Editing a nanobody against a putative pterin-4-alpha-carbinolamine dehydratase

The target is a putative pterin-4-alpha-carbinolamine dehydratase from bacteria. The site is a largely helical surface, together with a neighboring strand, a loop and the end of the chain.

Target sequence: MGRPGEGDGQEDAVARGLGAHDPALVPAVSQLEDTEITAELARTPGWKRSGQAIERLYRFRDFQEAMVFVNWVAAIAERANHHPDVTIRYNEVTISVWTHSDGGLTAKDFTLARWIDAL

Starting nanobody (VHH) sequence: QLQLVESGGGLVQAGGSLRLSCTASGSTKRMGWFRQGPGKEREFVASIHWIFGITYYADSVKGRFTISRDNAKNTLYLQMNSLKSEDTAVYYCAADERNSPNMEYDHWGKGTRVTVSS

Modelled complex:
């Protein structure tokens, strides 16, 4: 029985602009270690660790502004194919992000947090 | 300091159309339209996120009004169709900076008046 071949002949798109740079490969999606989580949190001010997740509370002038934000978070989550838990309490919205399939925090969670912060 | 200048207001008959413009003097994160009718509190109309292009509308204008942007001109638009007398108001352009922790609009234009006659 033959082993399936894994070709590695695909052109490296990174070479177009980086030259002799050592581009970091994206690591496999897996749980981050505590030291990695601490480093990511330092780069995402306003977010804090809460159990298996990271969370941020947003406060708005009124319910209407909160709902604008929630709908924009929903649009971003669909683009990312990664979805947060959203709690709405009048003018306060808590966003909680974690990777359920991995049982903890991954790089995807911090990427989504940064996109939400860009709102 | 970011400045917002509205234009395009005027008198229009019910059922008609009007397009408002708002030119920003610098970069914004989020822009929106608000309005204040006679004897009423200011209310939300529509908003757009400048980077992501995502929008949101008040129920009262959904399907009739369209918010859009022109990045090259740093200009926000509000296309208002099927206008009703209830749309009579001063329309304000608003923008916020990303750094606001409460997501409040930090900058406001002086407003442009829209009058819809029967």

All structures and outcomes here are computed rather than measured, with each effect judged by comparing predicted interfaces. Residues are numbered sequentially along each chain, not by an antibody scheme. Every edit is made in the binder, and each variant is compared with the parent sequence, meaning the best design so far. Edits carry forward only when a variant improves on it.

1. Binder Phe52 rests against target Ile76, Ala118 and Leu119, and its backbone hydrogen-bonds to target Arg79. What does Phe52 to Leu do?

Prediction: The variant is predicted to bind much more weakly, and no reliable pose emerges. Leucine is still hydrophobic, so this patch probably needs the reach and flat face of a ring.

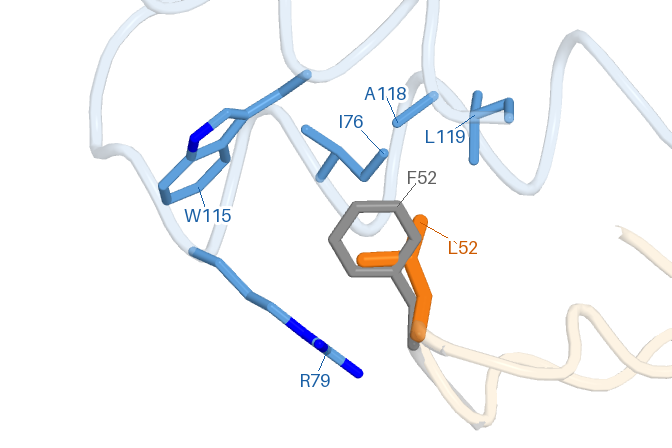
Phe52 to Leu, overlaid on the parent pose near target Ile76, Arg79, Ala118 and Leu119, with the old side chain gray, the new one orange and target residues blue. Each close-up shows one of several predicted models, with close polar atoms joined by dashes; only those that persist from model to model count as bonds in the text.

2. Binder Ile54 lies against target Trp72 and Ala75, while binder Arg98 and Asn102 make no lasting contact. How does a variant with Ile54 to Thr, Arg98 to Glu and Asn102 to Asp fare?

Prediction: Predicted binding is far weaker, and the binder's placement is uncertain. A smaller, polar threonine may spoil a hydrophobic contact, though the added negative charge could also matter.

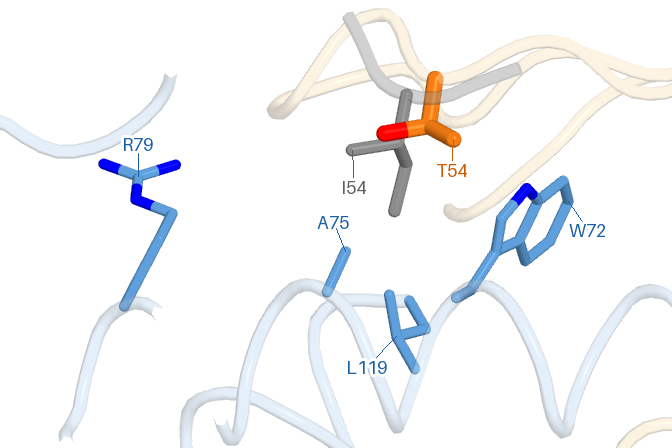
Ile54 to Thr beside target Trp72, Ala75, Arg79 and Leu119.

3. Binder Ser47 and Ile54 both touch target Trp72, and binder Phe52 covers the patch around target Ile76. What follows from Ser47 to Val, Phe52 to Arg and Ile54 to Thr?

Prediction: The combination is strongly disfavored by the calculation and yields no dependable complex. Putting a charged arginine on a nonpolar patch is one plausible cause, but the edits cannot be separated.

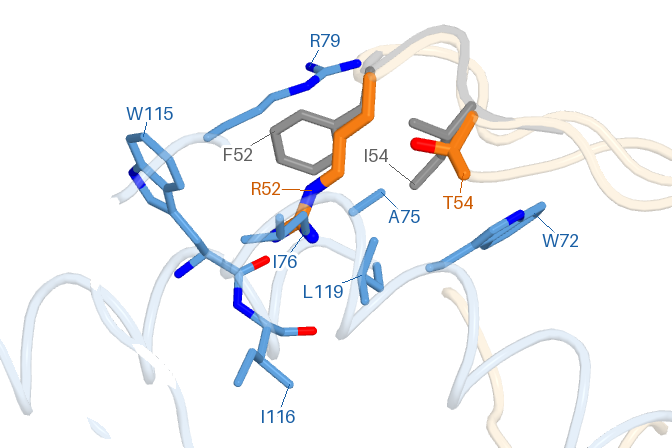
Phe52 to Arg and Ile54 to Thr, overlaid on the parent pose near target Trp72, Ile76 and Arg79.

4. Binder His49 contacts target Trp72 and Leu119 and hydrogen-bonds to the backbone of target Ala118. Binder Ile54 also meets that tryptophan, as does a backbone hydrogen bond from binder Thr55. What about His49 to Leu, Ile54 to Val and Thr55 to Leu?

Prediction: This is a much poorer predicted binder, without a settled pose. Leucine cannot make histidine's side-chain hydrogen bond and valine shortens position 54, either of which could contribute.

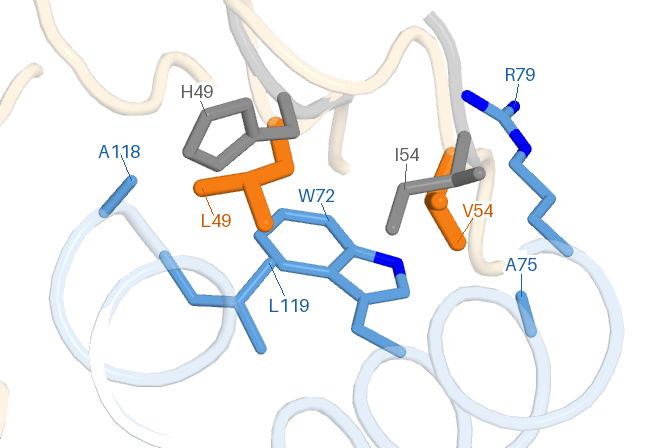
His49 to Leu and Ile54 to Val, overlaid on the parent pose near target Trp72, Ala75 and Ala118.

5. Binder His49 links target Trp72 with target Ala118 and Leu119, whereas binder Glu104 only grazes target Arg61. What happens with His49 to Tyr and Glu104 to Gln?

Prediction: The variant is predicted to bind far worse and cannot be placed with confidence. Tyrosine can hydrogen-bond, but it may be too long for the space histidine occupies.

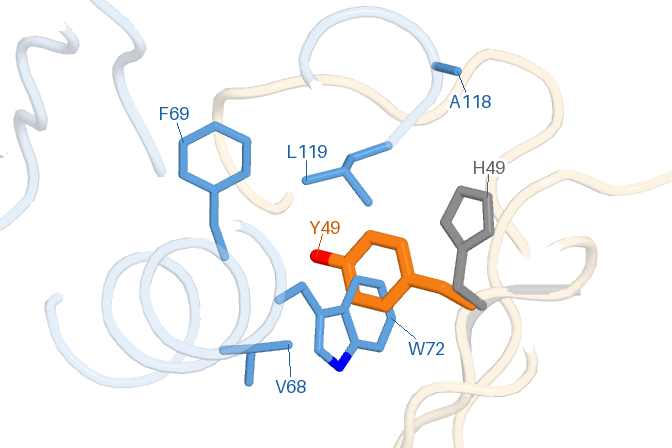
His49 to Tyr, overlaid on the parent pose near target Phe69, Trp72, Ala118 and Leu119.

6. Binder His49 hydrogen-bonds to target Ala118, and the backbone of binder Thr55 to target Trp72. How do His49 to Ile and Thr55 to Ile affect the design?

Prediction: Predicted binding is much weaker, with no clear arrangement of the partners. Isoleucine retains the backbone groups at position 55, so losing the histidine seems the likelier cause.

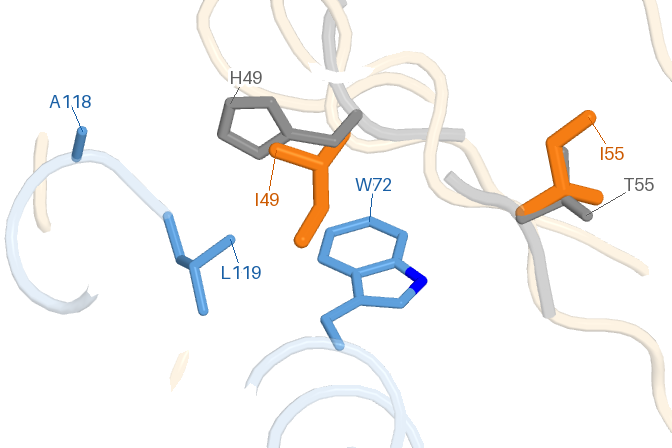
His49 to Ile and Thr55 to Ile, overlaid on the parent pose near target Trp72, Ala118 and Leu119.

7. Binder Tyr56 sits on target Val68 and Asn71, binder Met103 meets target Phe60 and Phe69, and binder Asn102 has no regular partner. What comes of Tyr56 to Arg, Asn102 to Tyr and Met103 to Phe?

Prediction: The calculation strongly disfavors this variant and finds no convincing pose. Arginine may cover the helix less well than tyrosine, or the new rings may crowd the binder's loop.

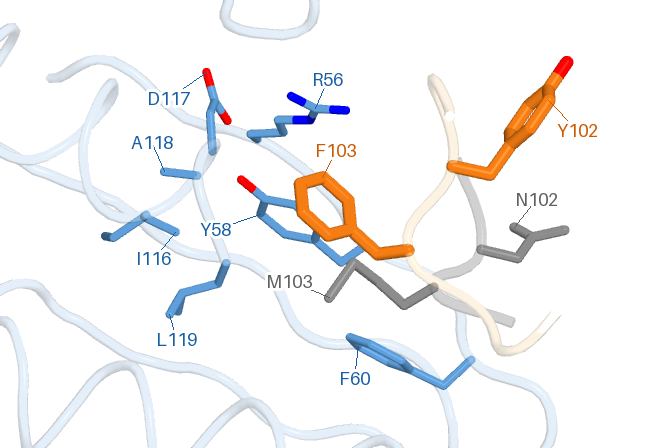
Met103 to Phe and Asn102 to Tyr, overlaid on the parent pose near target Tyr58, Phe60 and Leu119.

8. Of binder Arg98, Asn102 and Met103, only the methionine steadily touches the target, at Phe60 and Phe69. What is the effect of Arg98 to Glu, Asn102 to Asp and Met103 to Gly?

Prediction: The result is a far poorer predicted binder whose position is unresolved. Glycine removes a hydrophobic side chain, and the new acids may be unwelcome near a site containing target Glu65 and Asp117.

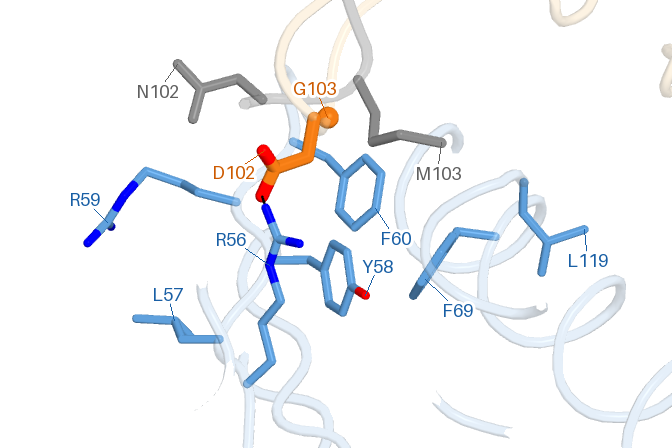
Met103 to Gly and Asn102 to Asp near target Tyr58, Phe60 and Phe69.

9. The ring of binder Phe52 meets target Ile76, Ala118 and Leu119. What does Phe52 to Tyr do?

Prediction: Predicted binding is about the same, so the parent sequence stays. Tyrosine keeps those contacts, reaches target Leu18 and hydrogen-bonds to the backbone of target Trp115. The bond to target Arg79 disappears, as does a close approach of like charges between binder Arg42 and target Arg61. Set beside the leucine result, this suggests that the ring is what counts.

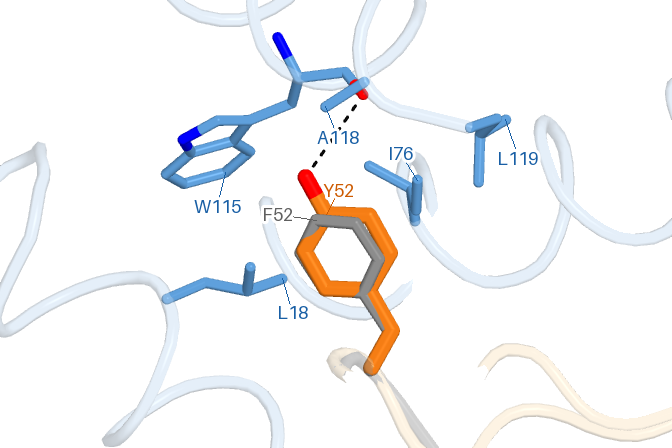
Phe52 to Tyr, with the old binder overlaid on the new pose near target Leu18, Ile76 and Trp115.

10. Binder Ser100 has no consistent contact, and binder Glu104 just brushes target Arg61. How does a variant with Ser100 to Phe and Glu104 to Ser fare?

Prediction: It is predicted to bind more tightly and becomes the parent sequence. Binder Phe100 nestles among target Phe60, Phe69, Trp72 and Leu119, forming a backbone-to-backbone hydrogen bond with the last. Binder Asn99 now touches target Leu119 and bonds to the backbone of target Asp117, while binder Tyr56 reaches target Trp72. Binder Lys29 and Phe44 lose target Leu119 and Val68, respectively, and binder Arg42 no longer sits by target Arg61. Covering an aromatic patch plausibly helps, although removing the glutamate may share the credit.

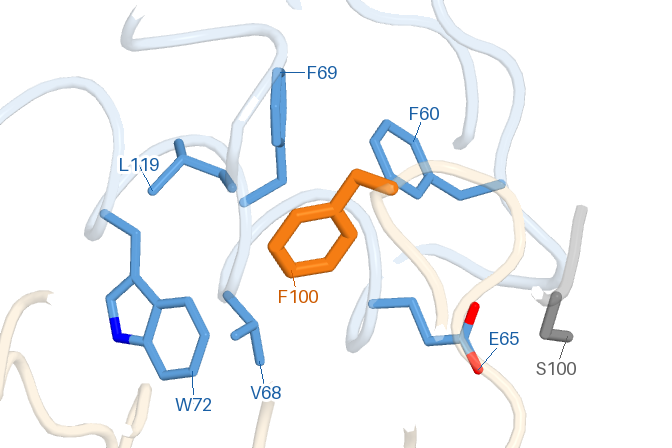
Ser100 to Phe, with the old binder overlaid on the new pose near target Phe60, Phe69, Trp72 and Leu119.

11. Binder Pro101 now leans on target Tyr58 and Phe60, while binder Met103 only skims target Arg61 and Glu65. What follows from Pro101 to Ile and Met103 to Asp?

Prediction: The variant is predicted to bind much worse, with no trustworthy pose. Proline's rigidity may hold the loop in shape, though a cost from the aspartate cannot be excluded.

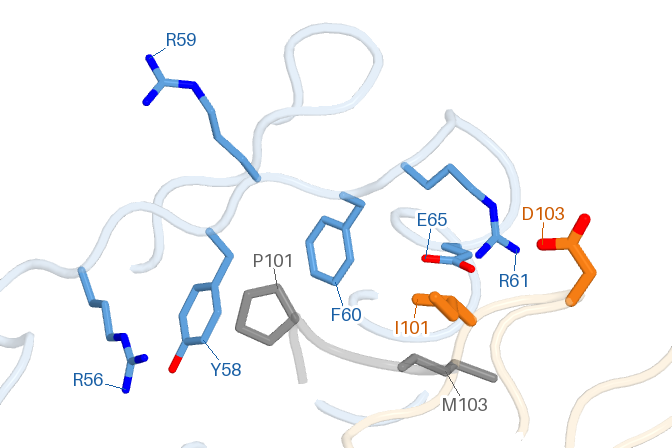
Pro101 to Ile and Met103 to Asp, overlaid on the parent pose near target Tyr58, Phe60, Arg61 and Glu65.

12. Binder Ile54 contacts target Trp72 and Ala75. What happens with Ile54 to Leu?

Prediction: Predicted binding is stronger, and the edit joins the parent sequence. Leucine keeps both contacts and adds target Ile76. Elsewhere, binder Phe44 regains target Val68, while binder Tyr56 and Pro101 lose target Trp72 and Phe60, respectively. Leucine branches farther from the backbone than isoleucine, which probably fits this helix face better.

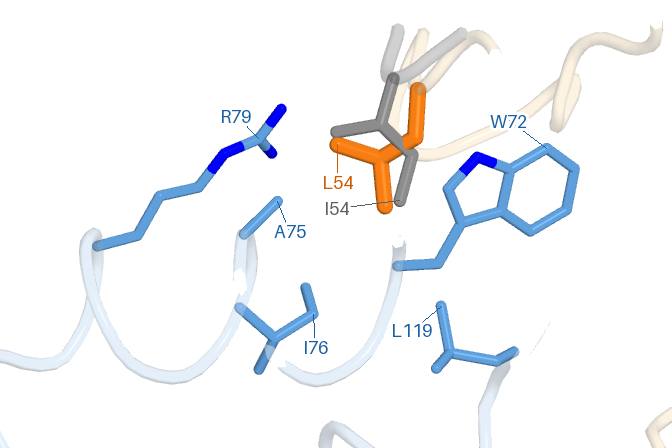
Ile54 to Leu beside target Trp72, Ala75 and Ile76.

13. Binder Ile48 and Met103 lightly touch target Trp72 and Glu65, respectively, and binder Asn102 has no stable contact. What comes of Ile48 to Leu, Asn102 to Gly and Met103 to Glu?

Prediction: The variant is favored by the calculation, and all three edits carry forward. Binder Leu48 and Glu103 keep the same faint contacts, and binder Gly102 grazes target Arg59, Phe60 and Arg61. These contacts do not explain the gain, though glycine may let the loop turn more easily.

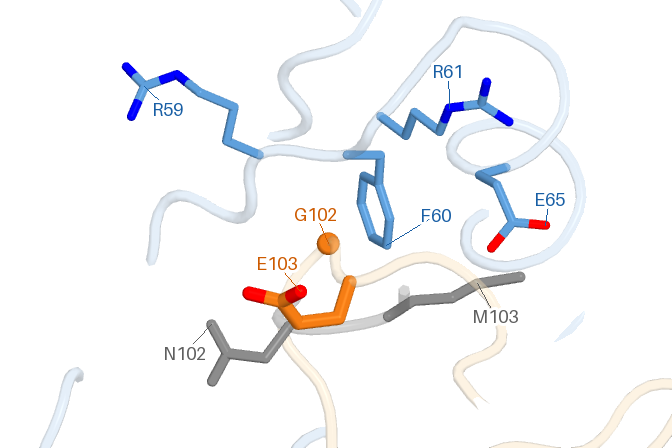
Met103 to Glu and Asn102 to Gly near target Arg59, Phe60, Arg61 and Glu65.

14. Binder Leu54 lies on target Trp72, Ala75 and Ile76. In the current parent sequence, binder Asn99 only brushes target Asp117 and Leu119, and binder Phe100 only brushes target Arg56, Tyr58 and Leu119. What about Leu54 to Ile, Asn99 to His and Phe100 to Ser?

Prediction: Predicted binding is far weaker. Binder Ile54 misses target Ile76, binder Ser100 has no steady partner, and binder His99 makes only marginal contact. New contacts from binder Phe52 to target Trp115 and binder Pro101 to target Asp117 do not compensate. Reduced hydrophobic contact at positions 54 and 100 is a likely contributor.

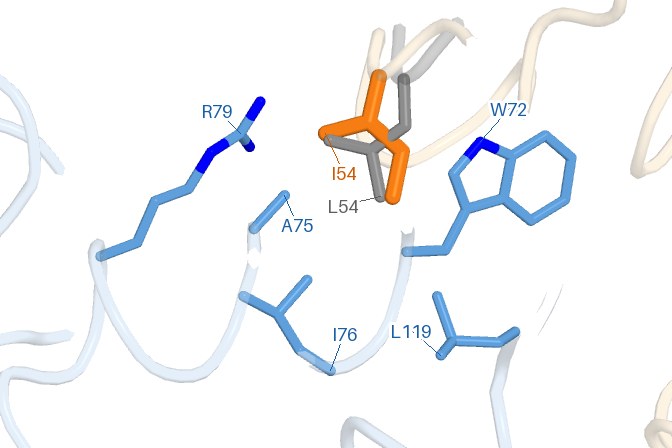
Leu54 to Ile beside target Trp72, Ala75 and Ile76.

15. Binder Arg30 forms a salt bridge with target Glu65 and touches target Trp72. Binder His49 bonds to the backbone of target Ala118, and binder Phe100 makes glancing contacts. What is the effect of Arg30 to Phe, His49 to Phe and Phe100 to Glu?

Prediction: This is a much poorer predicted binder, lacking a well-defined pose. Phenylalanine can supply neither the salt bridge nor the hydrogen bond, and glutamate replaces a nonpolar ring with a charge, so any of the edits could be responsible.

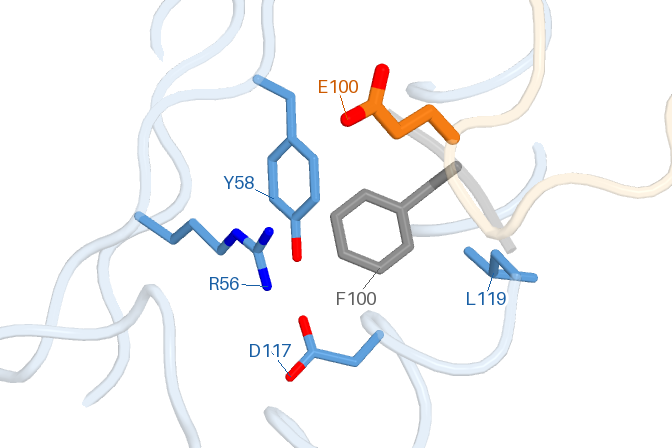
Phe100 to Glu, overlaid on the parent pose near target Arg56, Tyr58, Asp117 and Leu119.

16. Binder Asn99 skims target Asp117 and Leu119, and binder Gly102 skims target Arg59, Phe60 and Arg61. What do Asn99 to Tyr and Gly102 to Trp do?

Prediction: The pair is strongly disfavored by the calculation, which gives no reliable complex. Large rings may not fit where these small residues already approach the target.

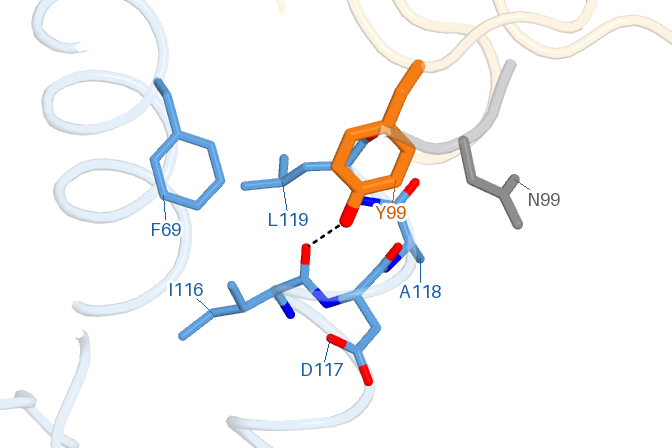
Asn99 to Tyr near target Phe69, Asp117 and Leu119.

17. Binder Leu54 reaches target Ile76, while binder Phe100 and Gly102 lightly touch the region around target Tyr58 and Phe60. How does a variant with Leu54 to Ile, Phe100 to Ser and Gly102 to Asn fare?

Prediction: It is predicted to bind much more weakly, and its pose is uncertain. Each edit restores a starting residue. Losing the leucine probably accounts for part of the drop, but the shares of the other edits are unknown.

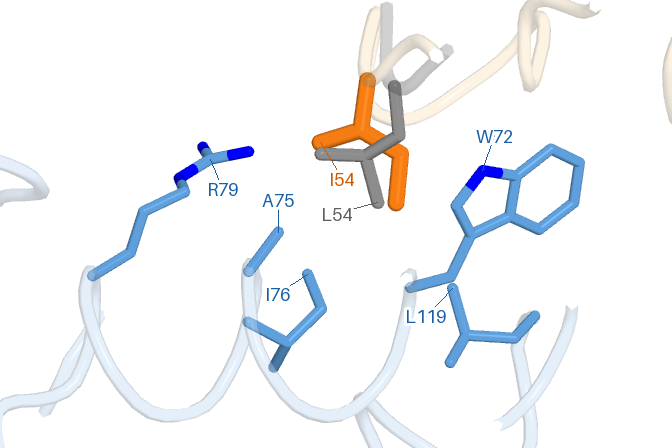
Leu54 to Ile near target Trp72, Ala75, Ile76 and Arg79.

18. Binder His49 meets target Trp72, Ala118 and Leu119, binder Tyr56 covers target Val68 and Asn71, and binder Asn99 grazes target Asp117 and Leu119. What follows from His49 to Val, Tyr56 to Phe and Asn99 to Tyr?

Prediction: The variant is predicted to bind far worse, with no secure placement. Loss of the histidine's hydrogen bond and extra bulk at position 99 are both plausible causes.

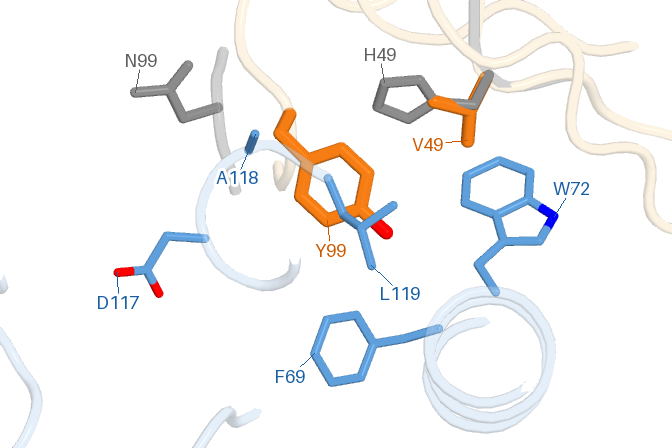
Asn99 to Tyr and His49 to Val, overlaid on the parent pose near target Trp72, Asp117, Ala118 and Leu119.

The best design overall is variant 13, which carries Ile48 to Leu, Ile54 to Leu, Ser100 to Phe, Asn102 to Gly, Met103 to Glu and Glu104 to Ser. It is predicted to bind far better than the starting nanobody, with moderate confidence in the modelled interface.

Final sequence: QLQLVESGGGLVQAGGSLRLSCTASGSTKRMGWFRQGPGKEREFVASLHWIFGLTYYADSVKGRFTISRDNAKNTLYLQMNSLKSEDTAVYYCAADERNFPGESYDHWGKGTRVTVSS

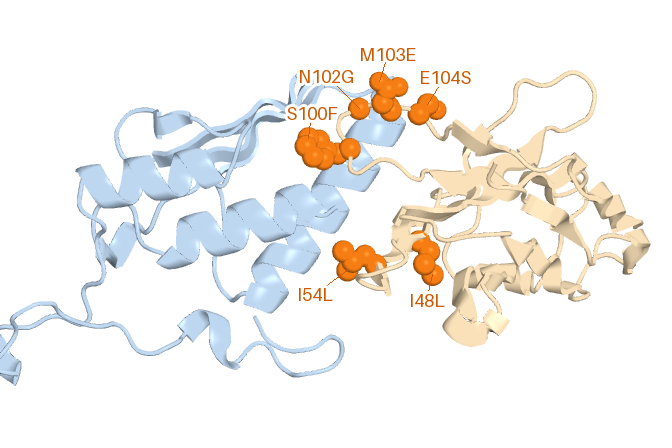
The whole final complex, with the target pale blue, the binder pale orange and side chains that differ from the start as orange spheres.

The predictions favor a binder that surrounds target Trp72 and covers the adjoining nonpolar surface of target Ala75, Ile76, Ala118 and Leu119. Single edits give the clearest guidance: binder position 52 prefers an aromatic ring, Phe or Tyr, to leucine, and position 54 prefers leucine to isoleucine. Binder His49 combines packing with a hydrogen bond to the target backbone, and every variant replacing it is strongly disfavored, though each also carries other edits. The favored design also keeps binder Arg30 paired with target Glu65, binder Phe44 and Tyr56 on target Val68, and binder Pro101 on target Tyr58.

In the binder's long loop, the predictions favor Phe100, Gly102, Glu103 and Ser104, the last resting against target Arg61. These arrive in groups, and the phenylalanine's close packing does not persist in the final model, so their individual roles are less certain. The calculations argue against losing the ring at binder position 52 and, more tentatively, against threonine or valine at 54, large rings at 99 and 102, and replacing binder His49 or Pro101.